The target is a putative bacterial transcriptional regulator: MKDGEPCLLNQNNPSRETLDLIADKWAVLVIFALREGERRFAQLHRDIEGITQKMLIQTLRGMERDGLVERKVYPVIPPKVEYRLSPLGLSLKPLLALISDWSKANLKKVHAARQRYDRARKKDAG

The starting design is a 65-residue minibinder: SLEEDFRLLGSLLDALNDAGDRLEEAKGRGASKEEIRAIEREMMILLRGILATDRRIERREAALQ

Here is the predicted structure of the unmutated complex.
């Protein structure tokens, strides 16, 4: 690291907040669900398996606060409410694609290592 | 409580979507204007509830600061 930019290993580095953003599983899944356009709440709730209504609301509001998601209210007849990625939220798509690519390429290796680790512990216990 | 408001907001958003689906189905089968208007009125009531719940959440979050 050059002078003038704090190292990520420093607890005071404000860029550490970025790690919190990308480490939130539900936020990442919302970005994925919104990658191709606007969605209604019910569509997101259906598409993101395992998320509760409460967790989805909390996630969406946090993402709105962080500027990653925009909620659009159409107060006409018939009314609708939709969610979409902001330009800032859209800028995260390439990063998430890289994470997905790594997972596709390496998940079998991770599982094999886990199984080997678990077998070693079972032998030592037995 | 704030937790109850999050649940209510989610339920209202789901209800608005379900009413929208019913409106599209009614239009597709050629339902009367009276039936269509009734569904539209329901949807407007749901939207008002969504906006009111959202404002209540905002007030409660601001009060925690």

Two binder helices lie across the site. The first meets target Phe41, Ala42, Gln53, Lys54 and Ile57. The second runs from the target loop carrying Ile77, Pro78 and Pro79 toward target Arg61 and Arg71. All structures and binding outcomes here are computed predictions rather than measurements.

## Position 58

Where does the Glu58 to Asp variant land relative to the starting design? Far above it, in prediction. On the binder's second helix, Glu58 only grazes target Arg61, whereas Asp forms a salt bridge with it. The shorter side chain seems to place the same charge better. This variant becomes the running best.

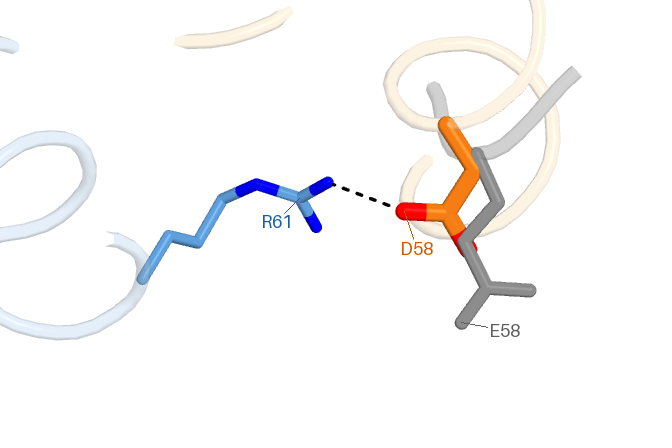
Glu58 to Asp beside target Arg61, with the old side chain gray, the new one orange and target residues blue. Dashes in these pictures mark polar contacts in a single prediction; only those that persist from model to model count as bonds in the text.

## Position 16

What is the net effect on binding of Leu16 to Tyr? A large predicted loss. Leu16, on the first helix, lightly brushes target Pro79, Lys80 and Val81. With Tyr there is no reliable pose, so crowding by the ring is only a guess.

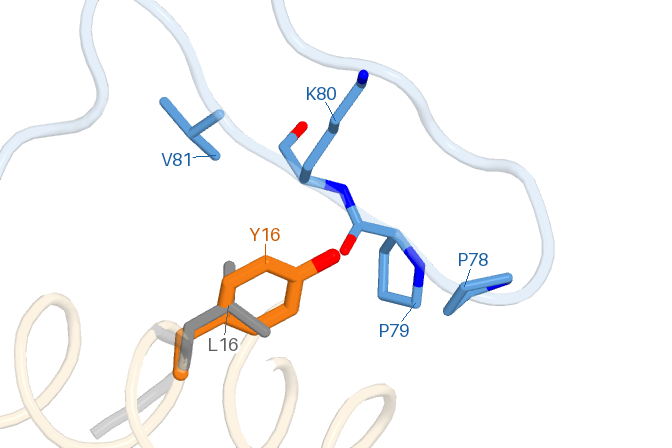
Leu16 to Tyr, overlaid on the earlier design's pose, with target Pro78, Pro79, Lys80 and Val81.

## Position 51

Does Leu51 to Val strengthen, weaken or preserve binding? It weakens it, by this estimate. From the second helix, Leu51 just reaches target Arg71 and Val73, while Val keeps no consistent contact. Even that marginal reach appears useful.

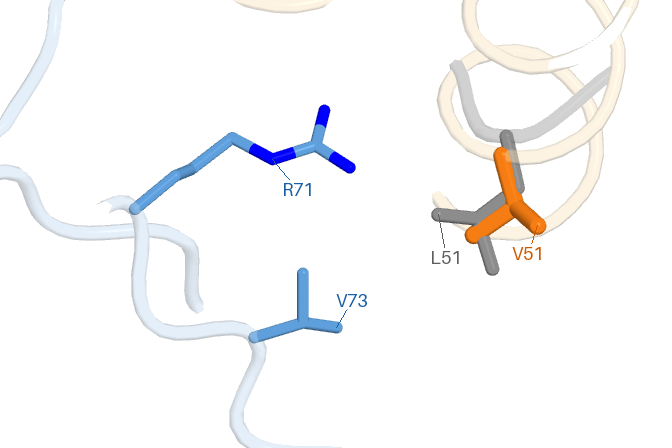
Leu51 to Val near target Arg71 and Val73.

## Position 61

Where does the Glu61 to Trp variant land against the running best? Below it, as modelled. Binder Glu61, late in the second helix, forms a salt bridge with target Arg61. Trp instead rests against target Arg65, and binder Ser11 gains a hydrogen bond to target Gln53. These apparently cannot repay the lost charge pair.

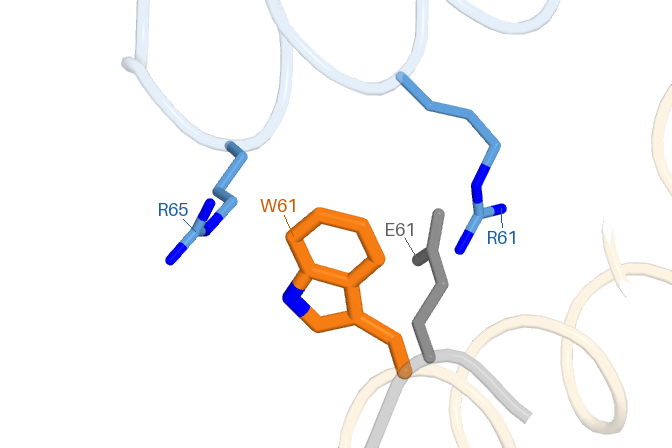
Glu61 to Trp with target Arg61 and Arg65.

## Position 54

What does Asp54 to Glu do to binding overall? It brings a predicted loss. Asp54, on the second helix, pairs with both target Arg61 and Arg71, but Glu keeps only Arg71. The charge is unchanged, so the extra carbon probably spoils a geometry that serves both arginines.

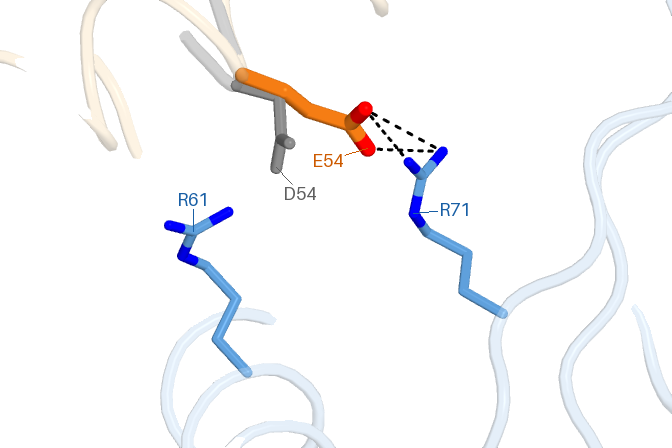
Asp54 to Glu with target Arg61 and Arg71.

## Position 10

Would Gly10 to Phe strengthen, weaken or preserve binding? It weakens it greatly, in prediction. Gly10, on the first helix, skims target Phe41, Gln53 and Ile57. The new ring packs against target Phe41, Gln53 and Lys54, but binder Phe6, Asp14 and Met44 lose their packing with target Lys54, Phe41 and Ile77, respectively. The bulk may be displacing the binder.

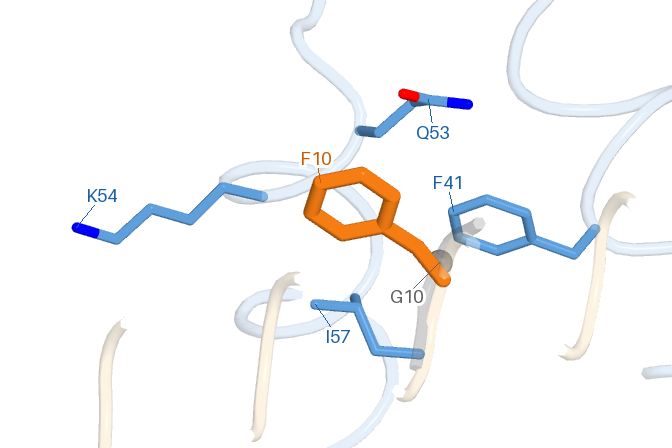
Gly10 to Phe among target Phe41, Gln53, Lys54 and Ile57.

## Position 10, tyrosine

And where does the Gly10 to Tyr variant land? Below the running best, as computed. Tyr replaces glycine's faint contacts with packing on target Phe41, Gln53 and Lys54, while binder Phe6 again loses target Lys54. Fewer neighbouring contacts go than with Phe, but room still seems short.

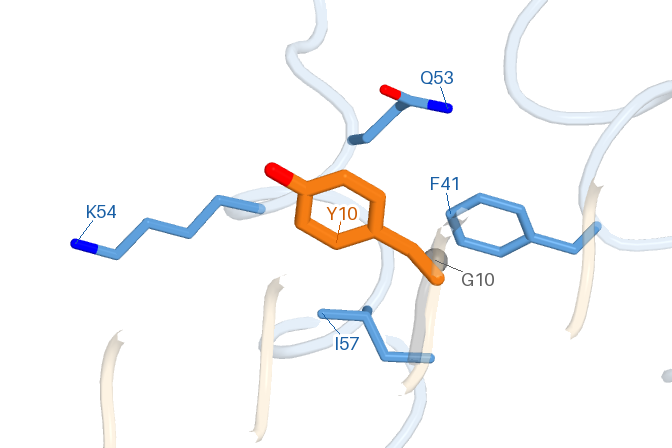
Gly10 to Tyr among target Phe41, Gln53, Lys54 and Ile57.

## Position 17

What is the net effect of Asn17 to Met? A large loss in predicted binding. Asn17, on the first helix, sits against target Ala42, and Met extends that contact to target Arg40 and Gln43. The added packing does not explain the loss, though the missing polar amide might.

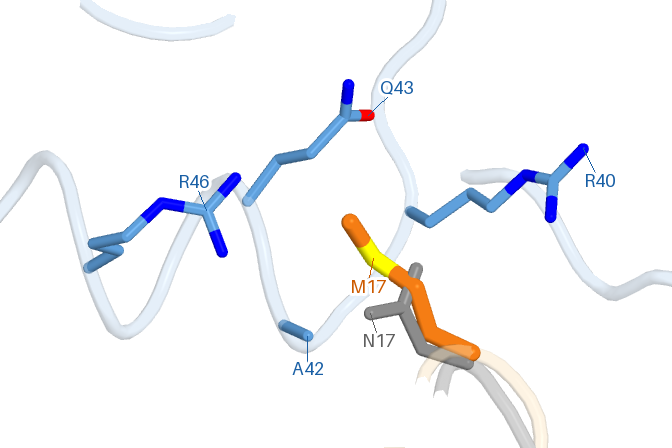
Asn17 to Met with target Arg40, Ala42, Gln43 and Arg46.

## Position 40

Is Glu40 to Leu expected to strengthen, weaken or preserve binding? To weaken it. Glu40, on the second helix, leans on target Ile77. Leu touches both Ile77 and Pro78 in that loop, but binder Met44 loses its hold on Ile77. The new packing may come at its neighbour's expense.

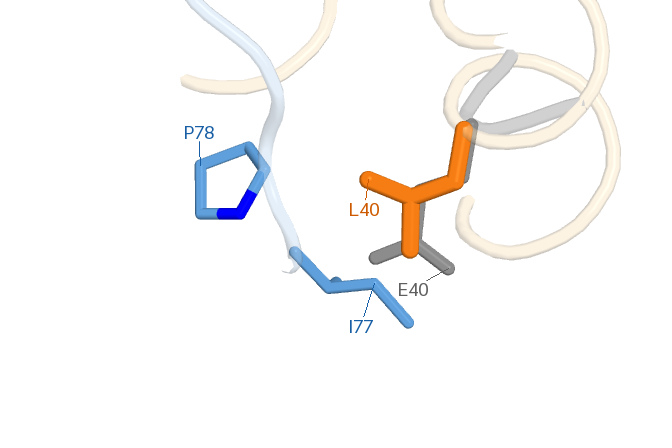
Glu40 to Leu beside target Ile77 and Pro78.

## Position 14

Where does the Asp14 to Met variant stand against the running best? Above it, in prediction. Asp14, on the first helix, touches target Phe41 and hydrogen bonds to target His45 and Gln53. Met trades those bonds for packing across target Phe41, Ala42 and Gln53. Binder Ser11 and Asn17 gain backbone hydrogen bonds with target Gln53 and Arg40, respectively, and binder Leu16 settles against target Val81.

An uncharged side chain plausibly suits this partly nonpolar patch, where a carboxylate is costly to strip of water. The running best now carries Met14 and Asp58.

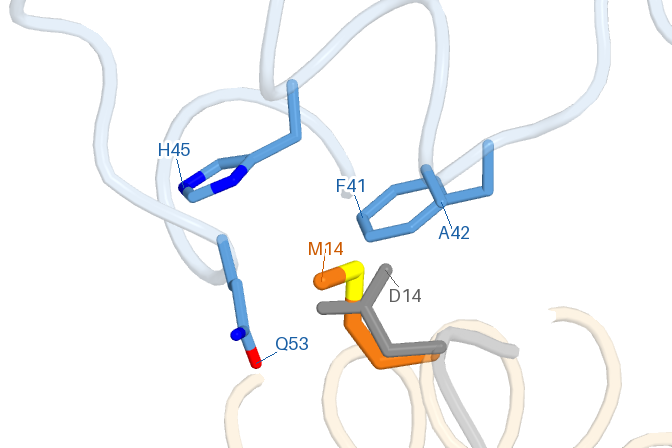
Asp14 to Met with target Phe41, Ala42, His45 and Gln53.

## Position 14, leucine

What does Met14 to Leu do to binding? It has essentially no predicted effect. Leu covers the same target Phe41, Ala42 and Gln53, and binder Ser11 adds a hydrogen bond to Gln53. The patch seems to accept either hydrophobic shape. Met14 stays.

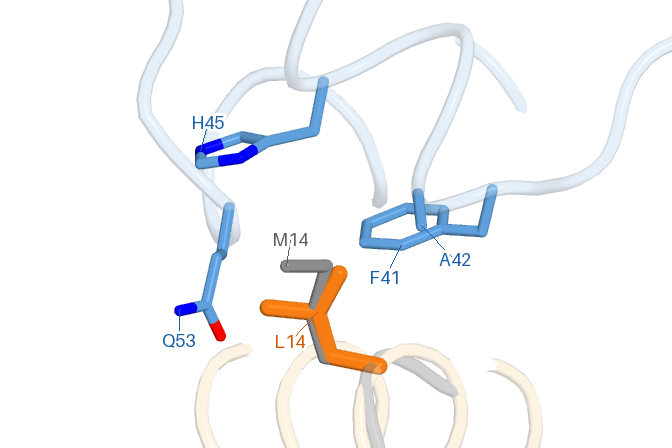
Met14 to Leu with target Phe41, Ala42, His45 and Gln53.

## Position 14, glutamine

Does Met14 to Gln strengthen, weaken or preserve binding? It roughly preserves it, by this estimate. Gln keeps target Ala42, gives up Phe41 and hydrogen bonds to target Gln53, while binder Ser11 loses its backbone bond there. Since Met, Leu and Gln fare alike, shedding the aspartate's charge may matter more than being hydrophobic. Met14 is kept.

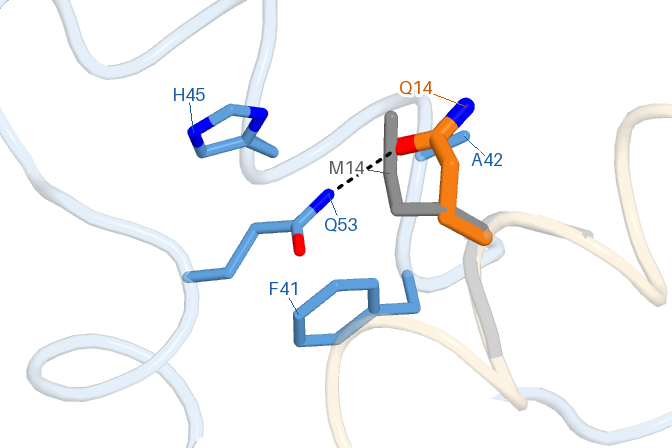
Met14 to Gln with target Phe41, Ala42, His45 and Gln53.

## Position 17, leucine

Where does the Asn17 to Leu variant land? Far below the running best, as modelled. Asn17 now packs against target Arg40 and Ala42, makes a backbone hydrogen bond with Arg40, and bonds to the backbone of target Phe41 and Ala42. Leu keeps only the packing. Binder Leu16 also loses target Val81, and binder Asp21 loses its salt bridge to target Arg40. The amide probably anchors this stretch in a way neither Leu nor Met can.

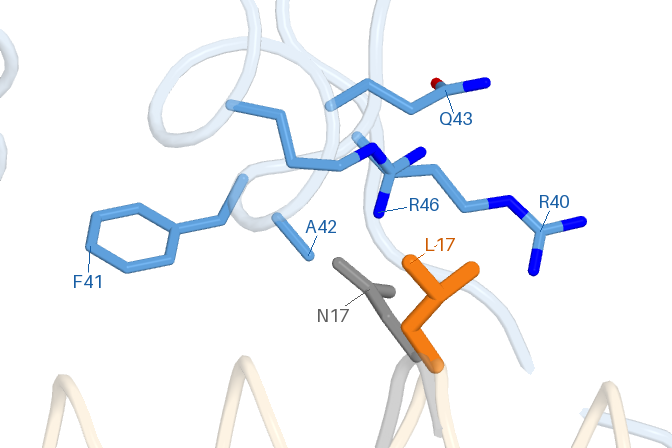
Asn17 to Leu with target Arg40, Phe41, Ala42, Gln43 and Arg46.

## Position 10, isoleucine

What is the net effect of Gly10 to Ile? A loss in computed binding. Ile presses on target Phe41, Gln53 and Ile57, which glycine only skims. Binder Phe6 trades target Gln58 for Arg61, and binder Asn17 gains a hydrogen bond to target Arg40. However, binder Glu3 loses its packing on target Lys54, and Ser11 its backbone bond to target Gln53. The helix appears to shift to make room.

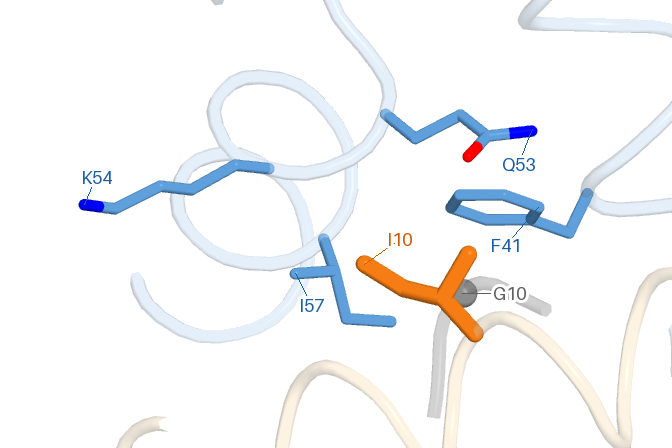
Gly10 to Ile among target Phe41, Gln53, Lys54 and Ile57.

## Position 6

Should Phe6 to Val strengthen, weaken or preserve binding? It about preserves it, in prediction. Phe6, early in the first helix, lies against target Lys54, Ile57 and Gln58. Val keeps the first two, suggesting that the ring's reach to Gln58 adds little. Phe6 remains.

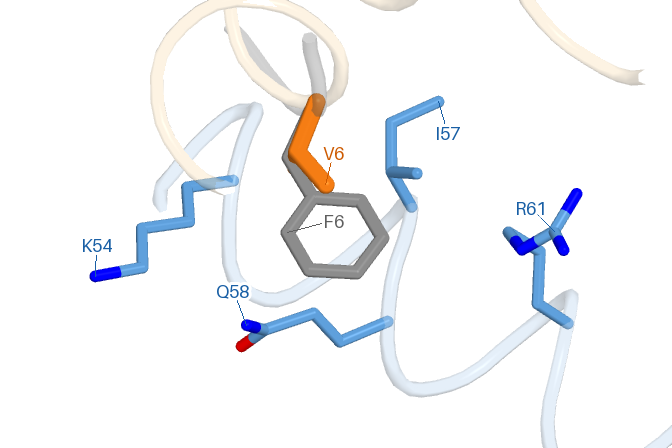
Phe6 to Val with target Lys54, Ile57, Gln58 and Arg61.

## Position 10, glutamate

Where does the Gly10 to Glu variant fall? Far below the running best, as computed. In place of glycine's light touch, Glu packs against target Gln53, Lys54 and Ile57 without forming a salt bridge, and binder Ser11 loses its backbone bond to Gln53. An unpaired charge probably adds to the crowding suspected with Phe, Tyr and Ile.

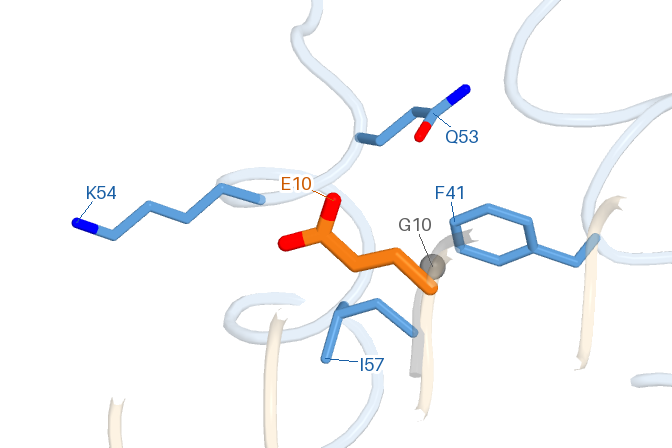
Gly10 to Glu among target Phe41, Gln53, Lys54 and Ile57.

## Position 54, tryptophan

What does Asp54 to Trp do to binding? It brings a predicted net loss. Trp lies against target Arg61 and Arg71 but forfeits both salt bridges. Binder Leu51 gains packing on target Val73, while binder Ser11 and Met14 lose contacts with target Gln53, and Leu16 with target Val81. As with Glu, the likely cost is the double charge pairing.

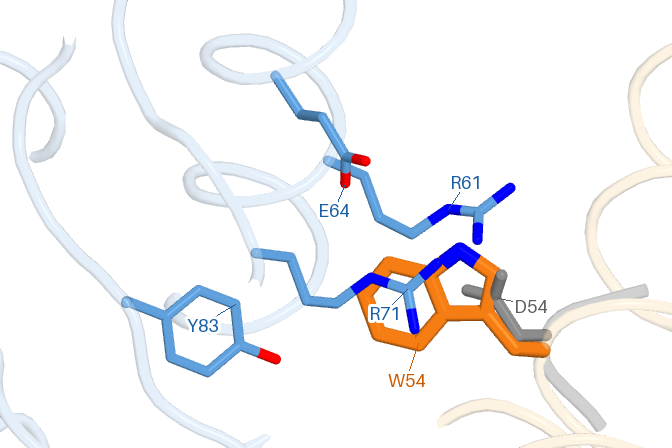
Asp54 to Trp with target Arg61, Glu64, Arg71 and Tyr83.

## What the target asks of a binder

The best design overall carries Glu58 to Asp and Asp14 to Met. It has a confidently modelled interface and is predicted to bind far better than the start: SLEEDFRLLGSLLMALNDAGDRLEEAKGRGASKEEIRAIEREMMILLRGILATDRRIDRREAALQ

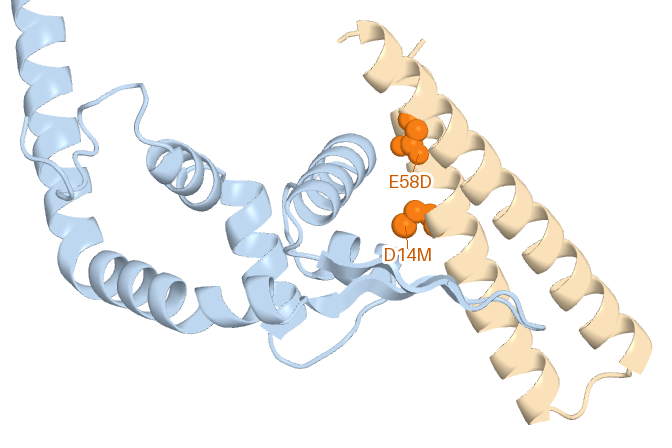
The final complex, with the target pale blue, the binder pale orange and the side chains changed from the start as orange spheres.

On the binder's second helix, the predictions favor acids facing the target's arginines: Asp54 pairing with Arg61 and Arg71, and Asp58 and Glu61 with Arg61. Length matters, since Asp beats Glu at both 54 and 58. Binder Met43, Met44 and Leu47 cover the target's proline-rich loop, though none is varied here.

On the first helix, they favor Gly10 for close approach, an uncharged Met, Leu or Gln at 14 near target Ala42 and Gln53, and Asn17 for hydrogen bonds to the target backbone. Position 6 accepts Phe or Val.

They argue against bulk or an acid at binder position 10, Tyr at 16, hydrophobic replacements at 17 or 40, shortening Leu51, and trading salt bridges for Trp. On this surface, extra packing often costs contacts elsewhere and does not by itself improve predicted binding.